# A helical minibinder against a Metallibacterium phosphatase-like domain

The target was the beta-lactamase hydrolase-like protein phosphatase-like domain-containing protein from Metallibacterium, possibly a single domain of it. All structures and effects described here are model predictions, untested by experiment.

Target sequence: MTTCAPRCIEGRLYCMGQPEHADLQALARKGVRRVINLRPHSELDWDEAACAATCGLEYVNIPVATPADLDRAHATALHEALQGDAPVLVHCGSANRVGALLALVATWEWGHPPEVALELGRSAGLAALEPAVRVRLGLPLD

Starting design, a 77-residue minibinder: QTDRELLRALIRKVAKRKASKFKNPKKLRRVVKNLAKSLPPSLQKKMRKALKDPKKRRRLEEMVYHYILFRMRIARN

This is the structural model for those sequences.
Amino acid sequence: MTTCAPRCIEGRLYCMGQPEHADLQALARKGVRRVINLRPHSELDWDEAACAATCGLEYVNIPVATPADLDRAHATALHEALQGDAPVLVHCGSANRVGALLALVATWEWGHPPEVALELGRSAGLAALEPAVRVRLGLPLD
Amino acid sequence: QTDRELLRALIRKVAKRKASKFKNPKKLRRVVKNLAKSLPPSLQKKMRKALKDPKKRRRLEEMVYHYILFRMRIARN
């Protein structure tokens, strides 16, 4: 349990890979009221929307299937889905897409410098998708 | 490179703290200096050198300020 705990920013934004039913229940008890799933439906092996509903969670799907989906439209959709007073869960398969899209939101929607946005993305799970994020933010590749 | 390494180290220190602990983010020079004291000695030496350059100092302070602002935005949502 503790070794699989989601990353949490300020007690309000939870970022993780694919949750199980018990993870959703635990997050609901911590005050989470919305689950934002970045995985396309075809990647899922369960009815996550139905499971979230049984936990009293609003369910939002913003499918990011390939790096091409790391664009303005998806960043705006995530920005809008993050609004509200209650804590939120954002997840994908491994949190990599979560970190990537959140970095883009931080710059494109919130106006933060790209270097800061990249570090925010890393703290949320950005890993292998970092080069794709750097290209979109105009940062040099390492 | 060195400036990027220093920025990452400072941001990691900010990430370990709640946003509410940064009551006066506009006092950035003090914030950066306090964070720098907790870095490993080799990074502290590099940081002191960077902070003597006004252009590098202002850039580091600006980046740390924006990271703190991001943390505060999340804390309010």

The starting design sat on the target mainly through its fourth helix. Binder residues M63, H66 and Y67 covered a patch formed by target P113, V116 and L120, while binder F70 and I74 lay against target I9 and W110. Around this largely nonpolar center, binder R59 and R71 formed salt bridges with target E115 and E10, respectively. The binder's first helix reached target E119 through R8, and its tail made backbone hydrogen bonds to target R12.

Below, residues belong to the binder unless marked as the target's. Each mutant was made from, and compared with, the working design, meaning the best one so far.

## 1. Positions 17 and 18

The predicted effect on binding of R to M at position 17 and K to N at position 18 was neutral. Both original residues, in the first helix, only grazed target E10, and neither replacement made a lasting contact. These peripheral charges appeared dispensable, and the starting design was kept.

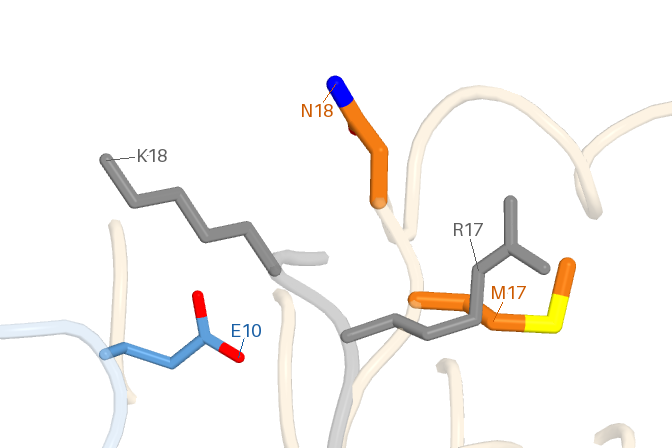
R to M at position 17 and K to N at position 18 near target E10, with old side chains gray, new ones orange and target residues blue. Throughout, dashed lines are the polar contacts of just the one model drawn; a bond that most other predictions lack is treated as absent in the text.

## 2. Positions 66 and 77

In the mutant with H to V at position 66 and N to D at position 77, the binder's predicted hold was far weaker. H66 had rested against target P113 and V116, and the terminal N77 had made a backbone hydrogen bond to target R12. The mutant could not be placed reliably, so no new contacts explained the loss.

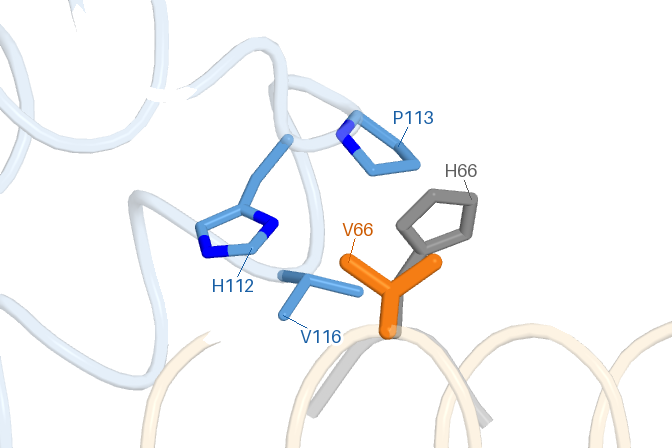
H to V at position 66, with target H112, P113 and V116.

## 3. Positions 40 and 67

Carrying P to R at position 40 and Y to L at position 67, the modelled complex appeared far more stable than that of the working design. The loop proline had made no lasting contact, whereas R40 formed a salt bridge with target E119 and lay against target R122 despite their like charges. The smaller L67 still touched target L120 but no longer target V116.

The binder also shifted: R8 let go of target E119, while V31 and N34 in the second helix reached target E10, N34 through a hydrogen bond. The gain may have come from this reseating as much as from either side chain. The mutant became the working design.

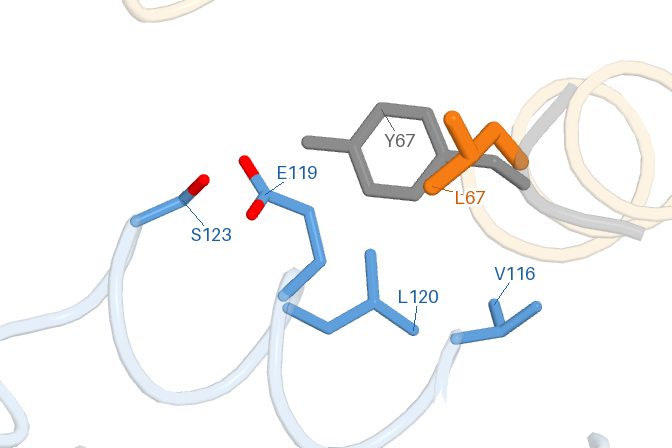
Y to L at position 67, with target V116, E119, L120 and S123.

## 4. Positions 40 and 76

The computed effect of R to W at position 40 and R to V at position 76 was neutral, and neither was retained. W40 gave up the salt bridge to target E119, but S42 gained a hydrogen bond to that glutamate, perhaps compensating. In the tail, V76 still touched target R12 but not target P87. Arginine at position 40 thus appeared replaceable.

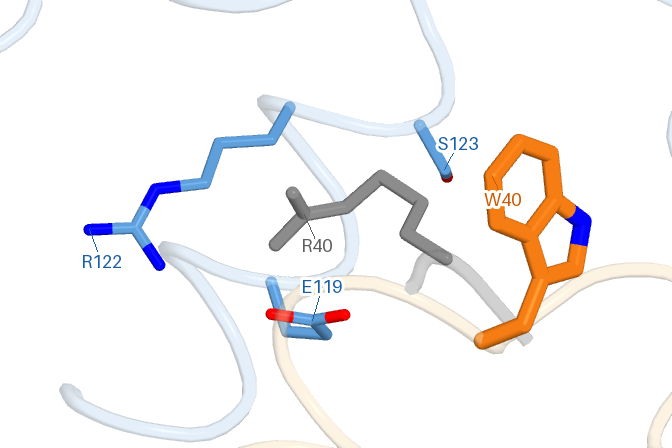
R to W at position 40, with target E119, R122 and S123.

## 5. Positions 74 and 75

With I to L at position 74 and A to R at position 75, the binder's predicted hold was essentially unchanged. L74 preserved the nonpolar contacts with target I9, L13 and W110 but lost the backbone hydrogen bond to target R12. R75 added a salt bridge to target E10 and a hydrogen bond to its backbone. Gains and losses may have cancelled, and the working design stood.

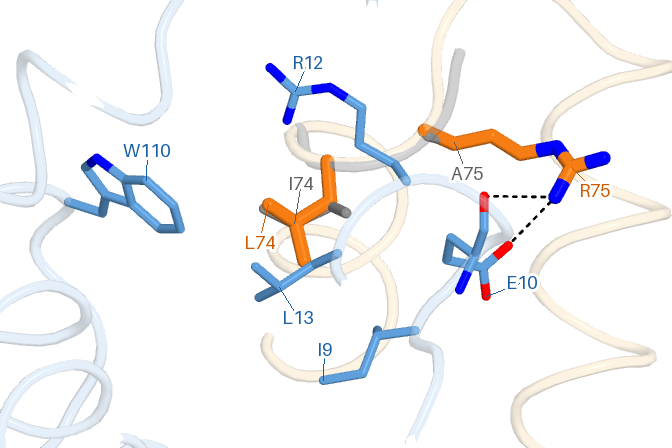
I to L at position 74 and A to R at position 75, with target I9, E10, R12, L13 and W110.

## 6. Positions 70 and 75

Carrying F to A at position 70 and A to Y at position 75, the modelled complex appeared less stable. The F70 ring had spanned target I9, W110 and L120, whereas alanine touched only target H112, and the binder shifted. Y75 lay against target E10 as alanine had. Lost nonpolar bulk at position 70 was the likelier cause.

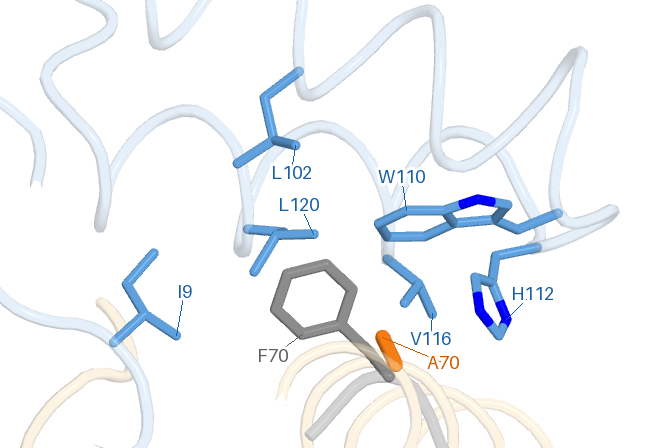
F to A at position 70, with target I9, W110, H112 and L120.

## 7. Positions 40 and 73

The predicted effect of R to D at position 40 and R to W at position 73 was strongly negative. D40 put a negative charge near target E119, where there had been a salt bridge. W73 leaned on target W110, as arginine had. Since losing that bridge had been tolerated in mutant 4, repulsion was a plausible cause, though W73 may have contributed.

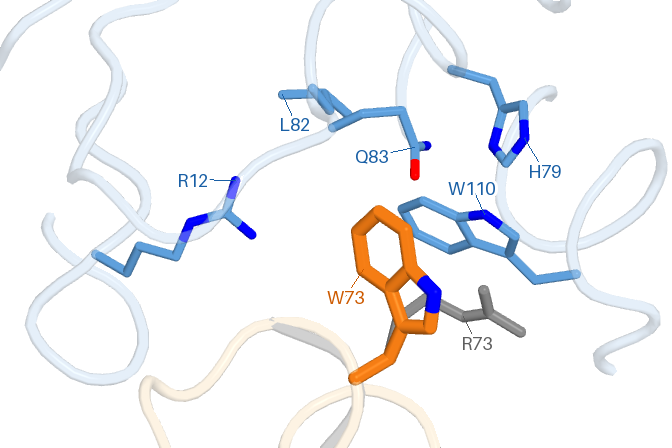
R to W at position 73, with target R12, H79, L82, Q83 and W110.

## 8. Positions 66 and 67

In the mutant with H to M at position 66 and L to W at position 67, the computed hold was far weaker, and no dependable arrangement emerged. H66 had hydrogen-bonded to target H112, and L67 had touched target L120. Methionine is a poor substitute for that polar ring, and tryptophan may have crowded the helix, but their effects could not be separated.

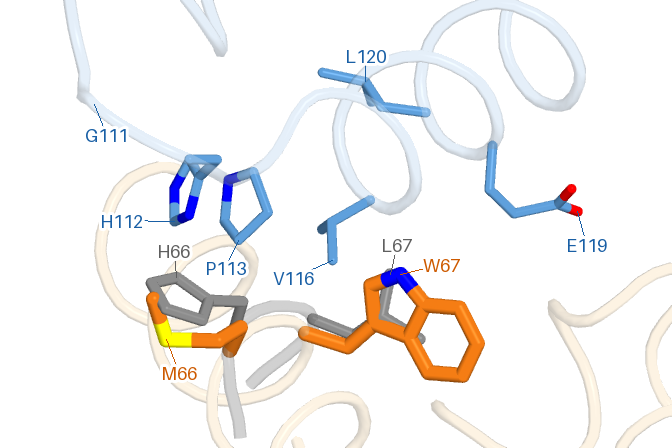
H to M at position 66 and L to W at position 67, with target H112, P113, V116 and L120.

## 9. Positions 67 and 75

Carrying L to F at position 67 and A to D at position 75, the modelled complex appeared far less stable. F67 touched more of the target, adding its V116 and E119, but D75 brought a like charge against target E10. V31 and N34 no longer nestled against that glutamate, and I74 lost its hydrogen bond to target R12. Repulsion probably outweighed any benefit from the ring.

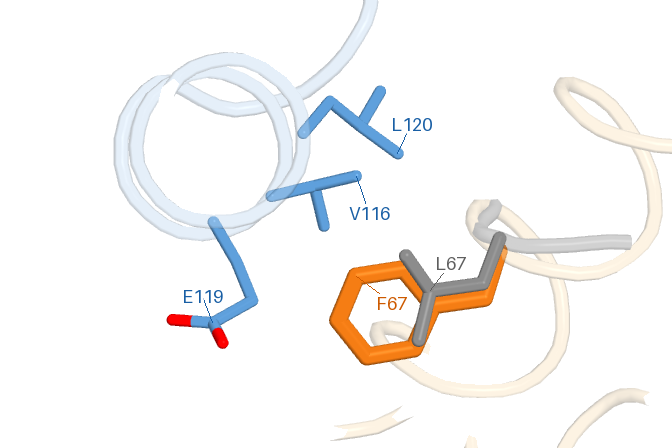
L to F at position 67, with target V116, E119 and L120.

## 10. Positions 36 and 75

The predicted effect of A to I at position 36 and A to R at position 75 was positive. Position 36, in the second helix, made no lasting target contact before or after, while R75 turned a simple touch on target E10 into a salt bridge. Elsewhere, R59 paired with target E115 and L69 met target H112.

Charge pairing was the apparent explanation, although R75 had brought no net gain alongside L74 in mutant 5, and I36 may have helped indirectly. Both replacements entered the working design.

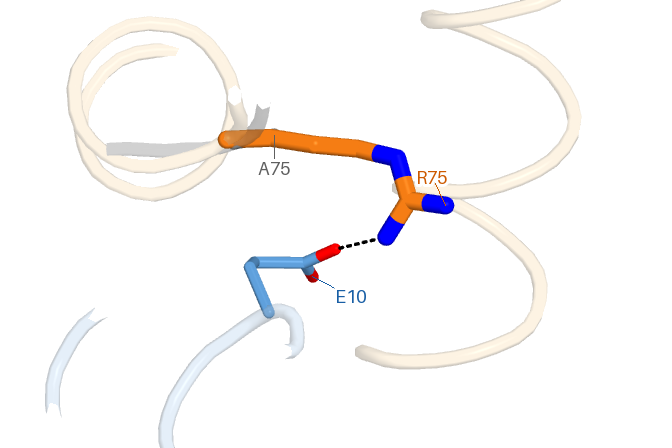
A to R at position 75, with target E10.

## 11. Positions 74 and 77

With I to K at position 74 and N to Y at position 77, the binder's predicted hold was far weaker, and its placement became uncertain. I74 had sat among target I9, L13 and W110, and N77 had made a backbone hydrogen bond to target D85. Burying a charge among nonpolar groups is costly, which made lysine the stronger suspect.

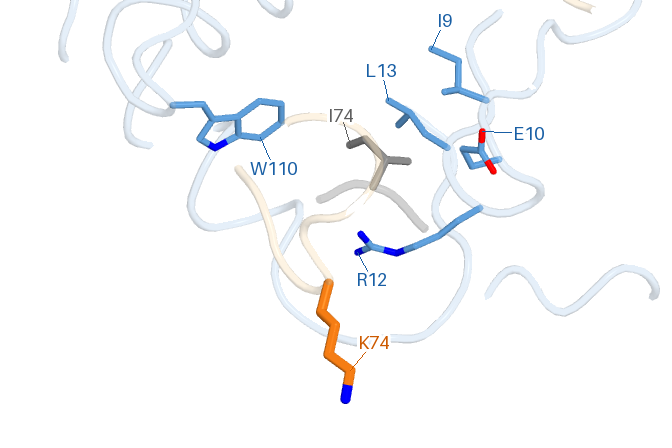
I to K at position 74, superimposed on the earlier pose, with target I9, L13 and W110.

## 12. Positions 43 and 73

Carrying L to R at position 43 and R to S at position 73, the modelled complex appeared far less stable. In the third helix, R43 added a salt bridge to target E119, which leucine had only touched, but R40 lost its own. R43 also approached the positive target R122. Meanwhile, S73 fell short of target W110, and H66 lost its hydrogen bond to target H112. The new bridge apparently just displaced an existing one.

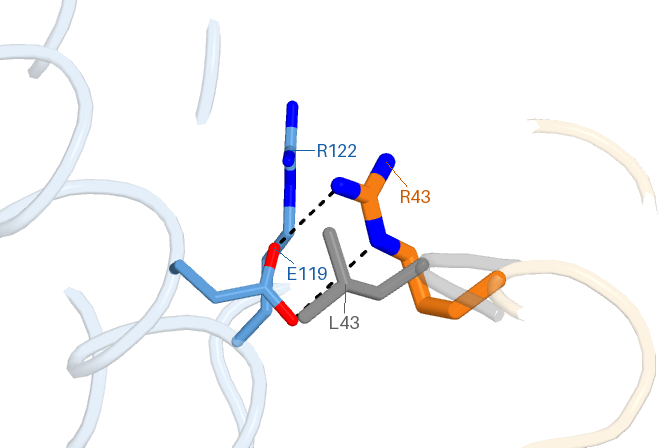
L to R at position 43, with the old binder superimposed on the new pose beside target E119 and R122.

## 13. Positions 43 and 67

The computed effect of L to E at position 43 and L to I at position 67 was strongly negative. E43 lost leucine's contact with target E119, plausibly through repulsion, while position 67 remained marginal. The binder shifted, bringing R4 to target E119 in place of R40 and separating N34 from target E10.

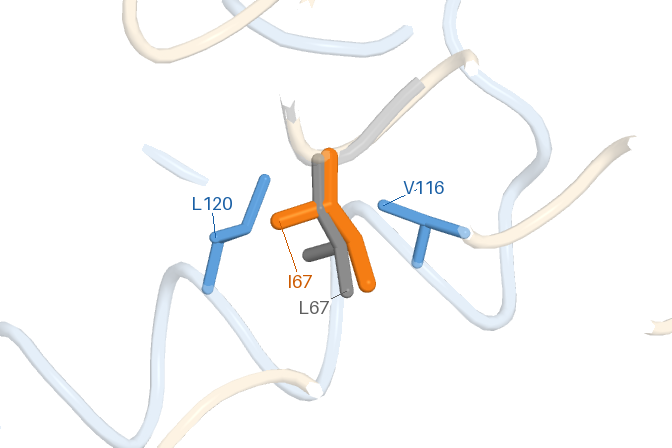
L to I at position 67, with target V116 and L120.

## 14. Positions 67 and 70

In the mutant with L to Y at position 67 and F to V at position 70, the predicted hold was about the same. V70 still met target W110 and H112 but not target I9 or L120. However, Y67 settled against target V116 and E119, and I74 reached target L120. These neighbors may have made up for the missing ring. The working design was unchanged.

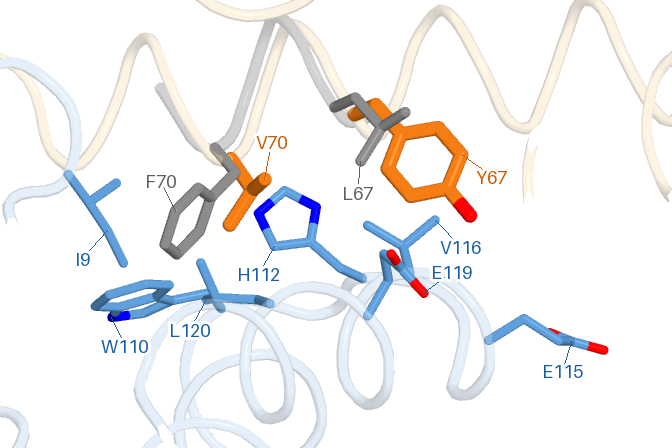
L to Y at position 67 and F to V at position 70, with target W110, H112, V116, E119 and L120.

## 15. Positions 70 and 74

Carrying F to H at position 70 and I to V at position 74, the modelled complex appeared far less stable and had no trustworthy geometry. Both original residues had covered target I9 and W110. Making one more polar while shortening the other probably eroded the nonpolar center.

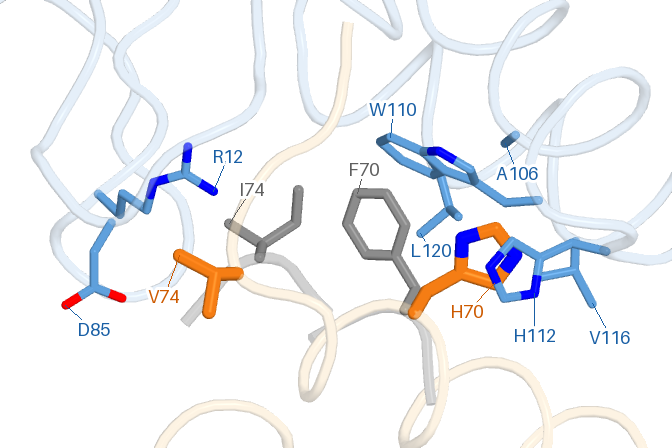
F to H at position 70 and I to V at position 74, superimposed on the earlier pose, with target R12, W110, H112 and L120.

## 16. Positions 69 and 74

The predicted effect of L to H at position 69 and I to D at position 74 was strongly negative, with no reliable placement of the binder. L69 had touched target H112. As in mutant 11, a charge replaced the isoleucine facing target I9, L13 and W110, suggesting that this patch disfavored either sign.

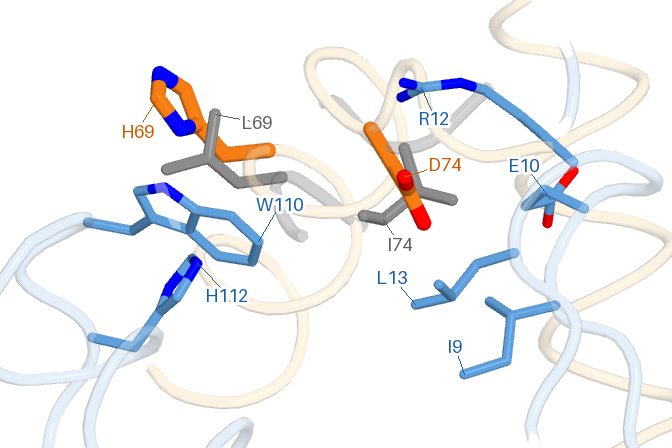
L to H at position 69 and I to D at position 74, superimposed on the earlier pose, with target I9, L13, W110 and H112.

## 17. Positions 71 and 75

With R to L at position 71 and R to M at position 75, the computed hold was far weaker, and the binder's position was unresolved. Both arginines had formed salt bridges with target E10, which nonpolar side chains cannot do. Earlier designs had managed with A75, so losing R71, or both charges together, probably mattered most.

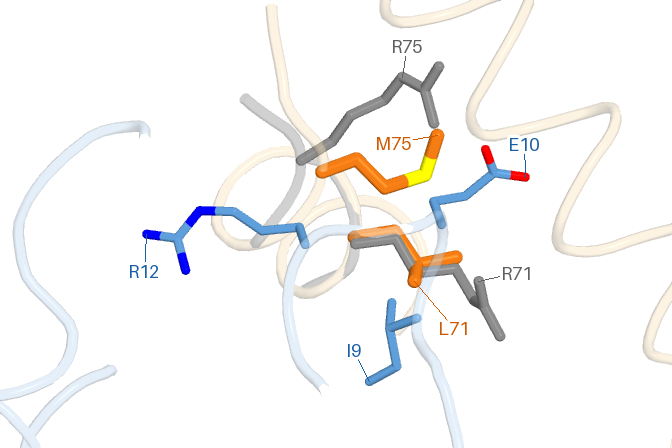
R to L at position 71 and R to M at position 75, with target I9, E10 and R12.

## 18. Positions 20 and 40

Carrying S to H at position 20 and R to D at position 40, the modelled complex appeared far less stable. Position 20, in the first helix, made no lasting contact in either form. D40 and L43 came away from target E119, and N34 from target E10. Together with mutant 7, this pointed to aspartate being unsuited to this loop.

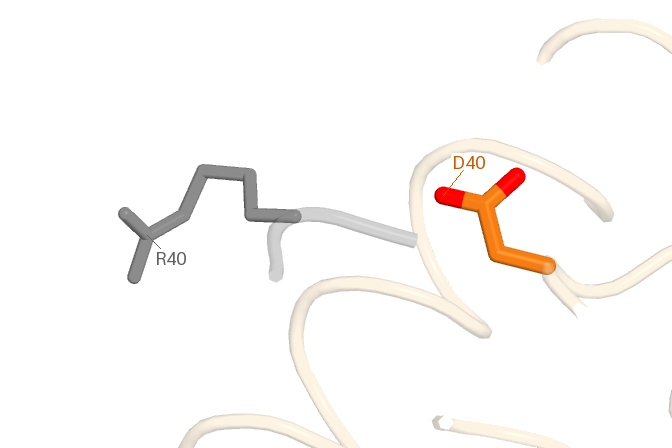
R to D at position 40, with the old binder superimposed on the new pose and no target residue near enough to draw.

## 19. Positions 74 and 75

The predicted effect of I to V at position 74 and R to L at position 75 was strongly negative. The shorter V74 still touched target I9 and L13 but not target W110, and L75 met target E10 without a salt bridge. Farther away, R40 and L43 lost target E119, suggesting that local losses had spread across the interface.

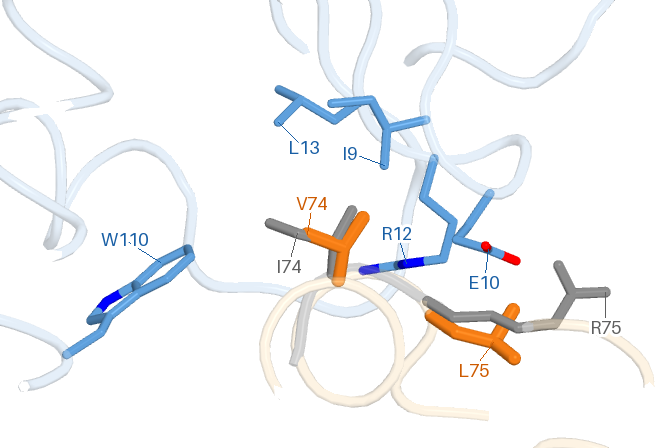
I to V at position 74 and R to L at position 75, with target I9, E10, R12, L13 and W110.

## The final design and the target's preferences

The best design was mutant 10, which combined A to I at position 36, P to R at position 40, Y to L at position 67 and A to R at position 75. Its predicted binding was far better than the starting design's, and its interface was modelled with confidence.

Final sequence: QTDRELLRALIRKVAKRKASKFKNPKKLRRVVKNLIKSLRPSLQKKMRKALKDPKKRRRLEEMVYHLILFRMRIRRN

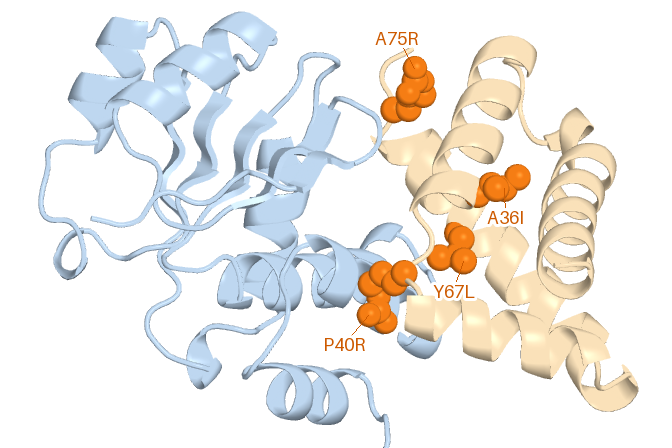
The final complex, with the target pale blue, the binder pale orange and side chains that differ from the start as orange spheres.

Because replacements came in pairs, preferences at single positions remain inferences. The predictions favored a nonpolar center on the fourth helix, with F70 and I74 against target I9 and W110, flanked by H66 at target H112 and the long R73 at target W110. Leucine at position 74 was tolerated alongside R75, as was valine at position 70 alongside Y67.

Around that center, they favored partners for the target's glutamates: R71, R75 and the hydrogen-bonding N34 for target E10, R59 for target E115, and R40 with a nonpolar L43 for target E119, although W40 was tolerated. They disfavored acidic residues at positions 40, 43 and 75, charge or valine at position 74, alanine or histidine at position 70, and mutants that gave up H66, R71 or R73. An added salt bridge was favored only where the rest of the interface stayed largely intact.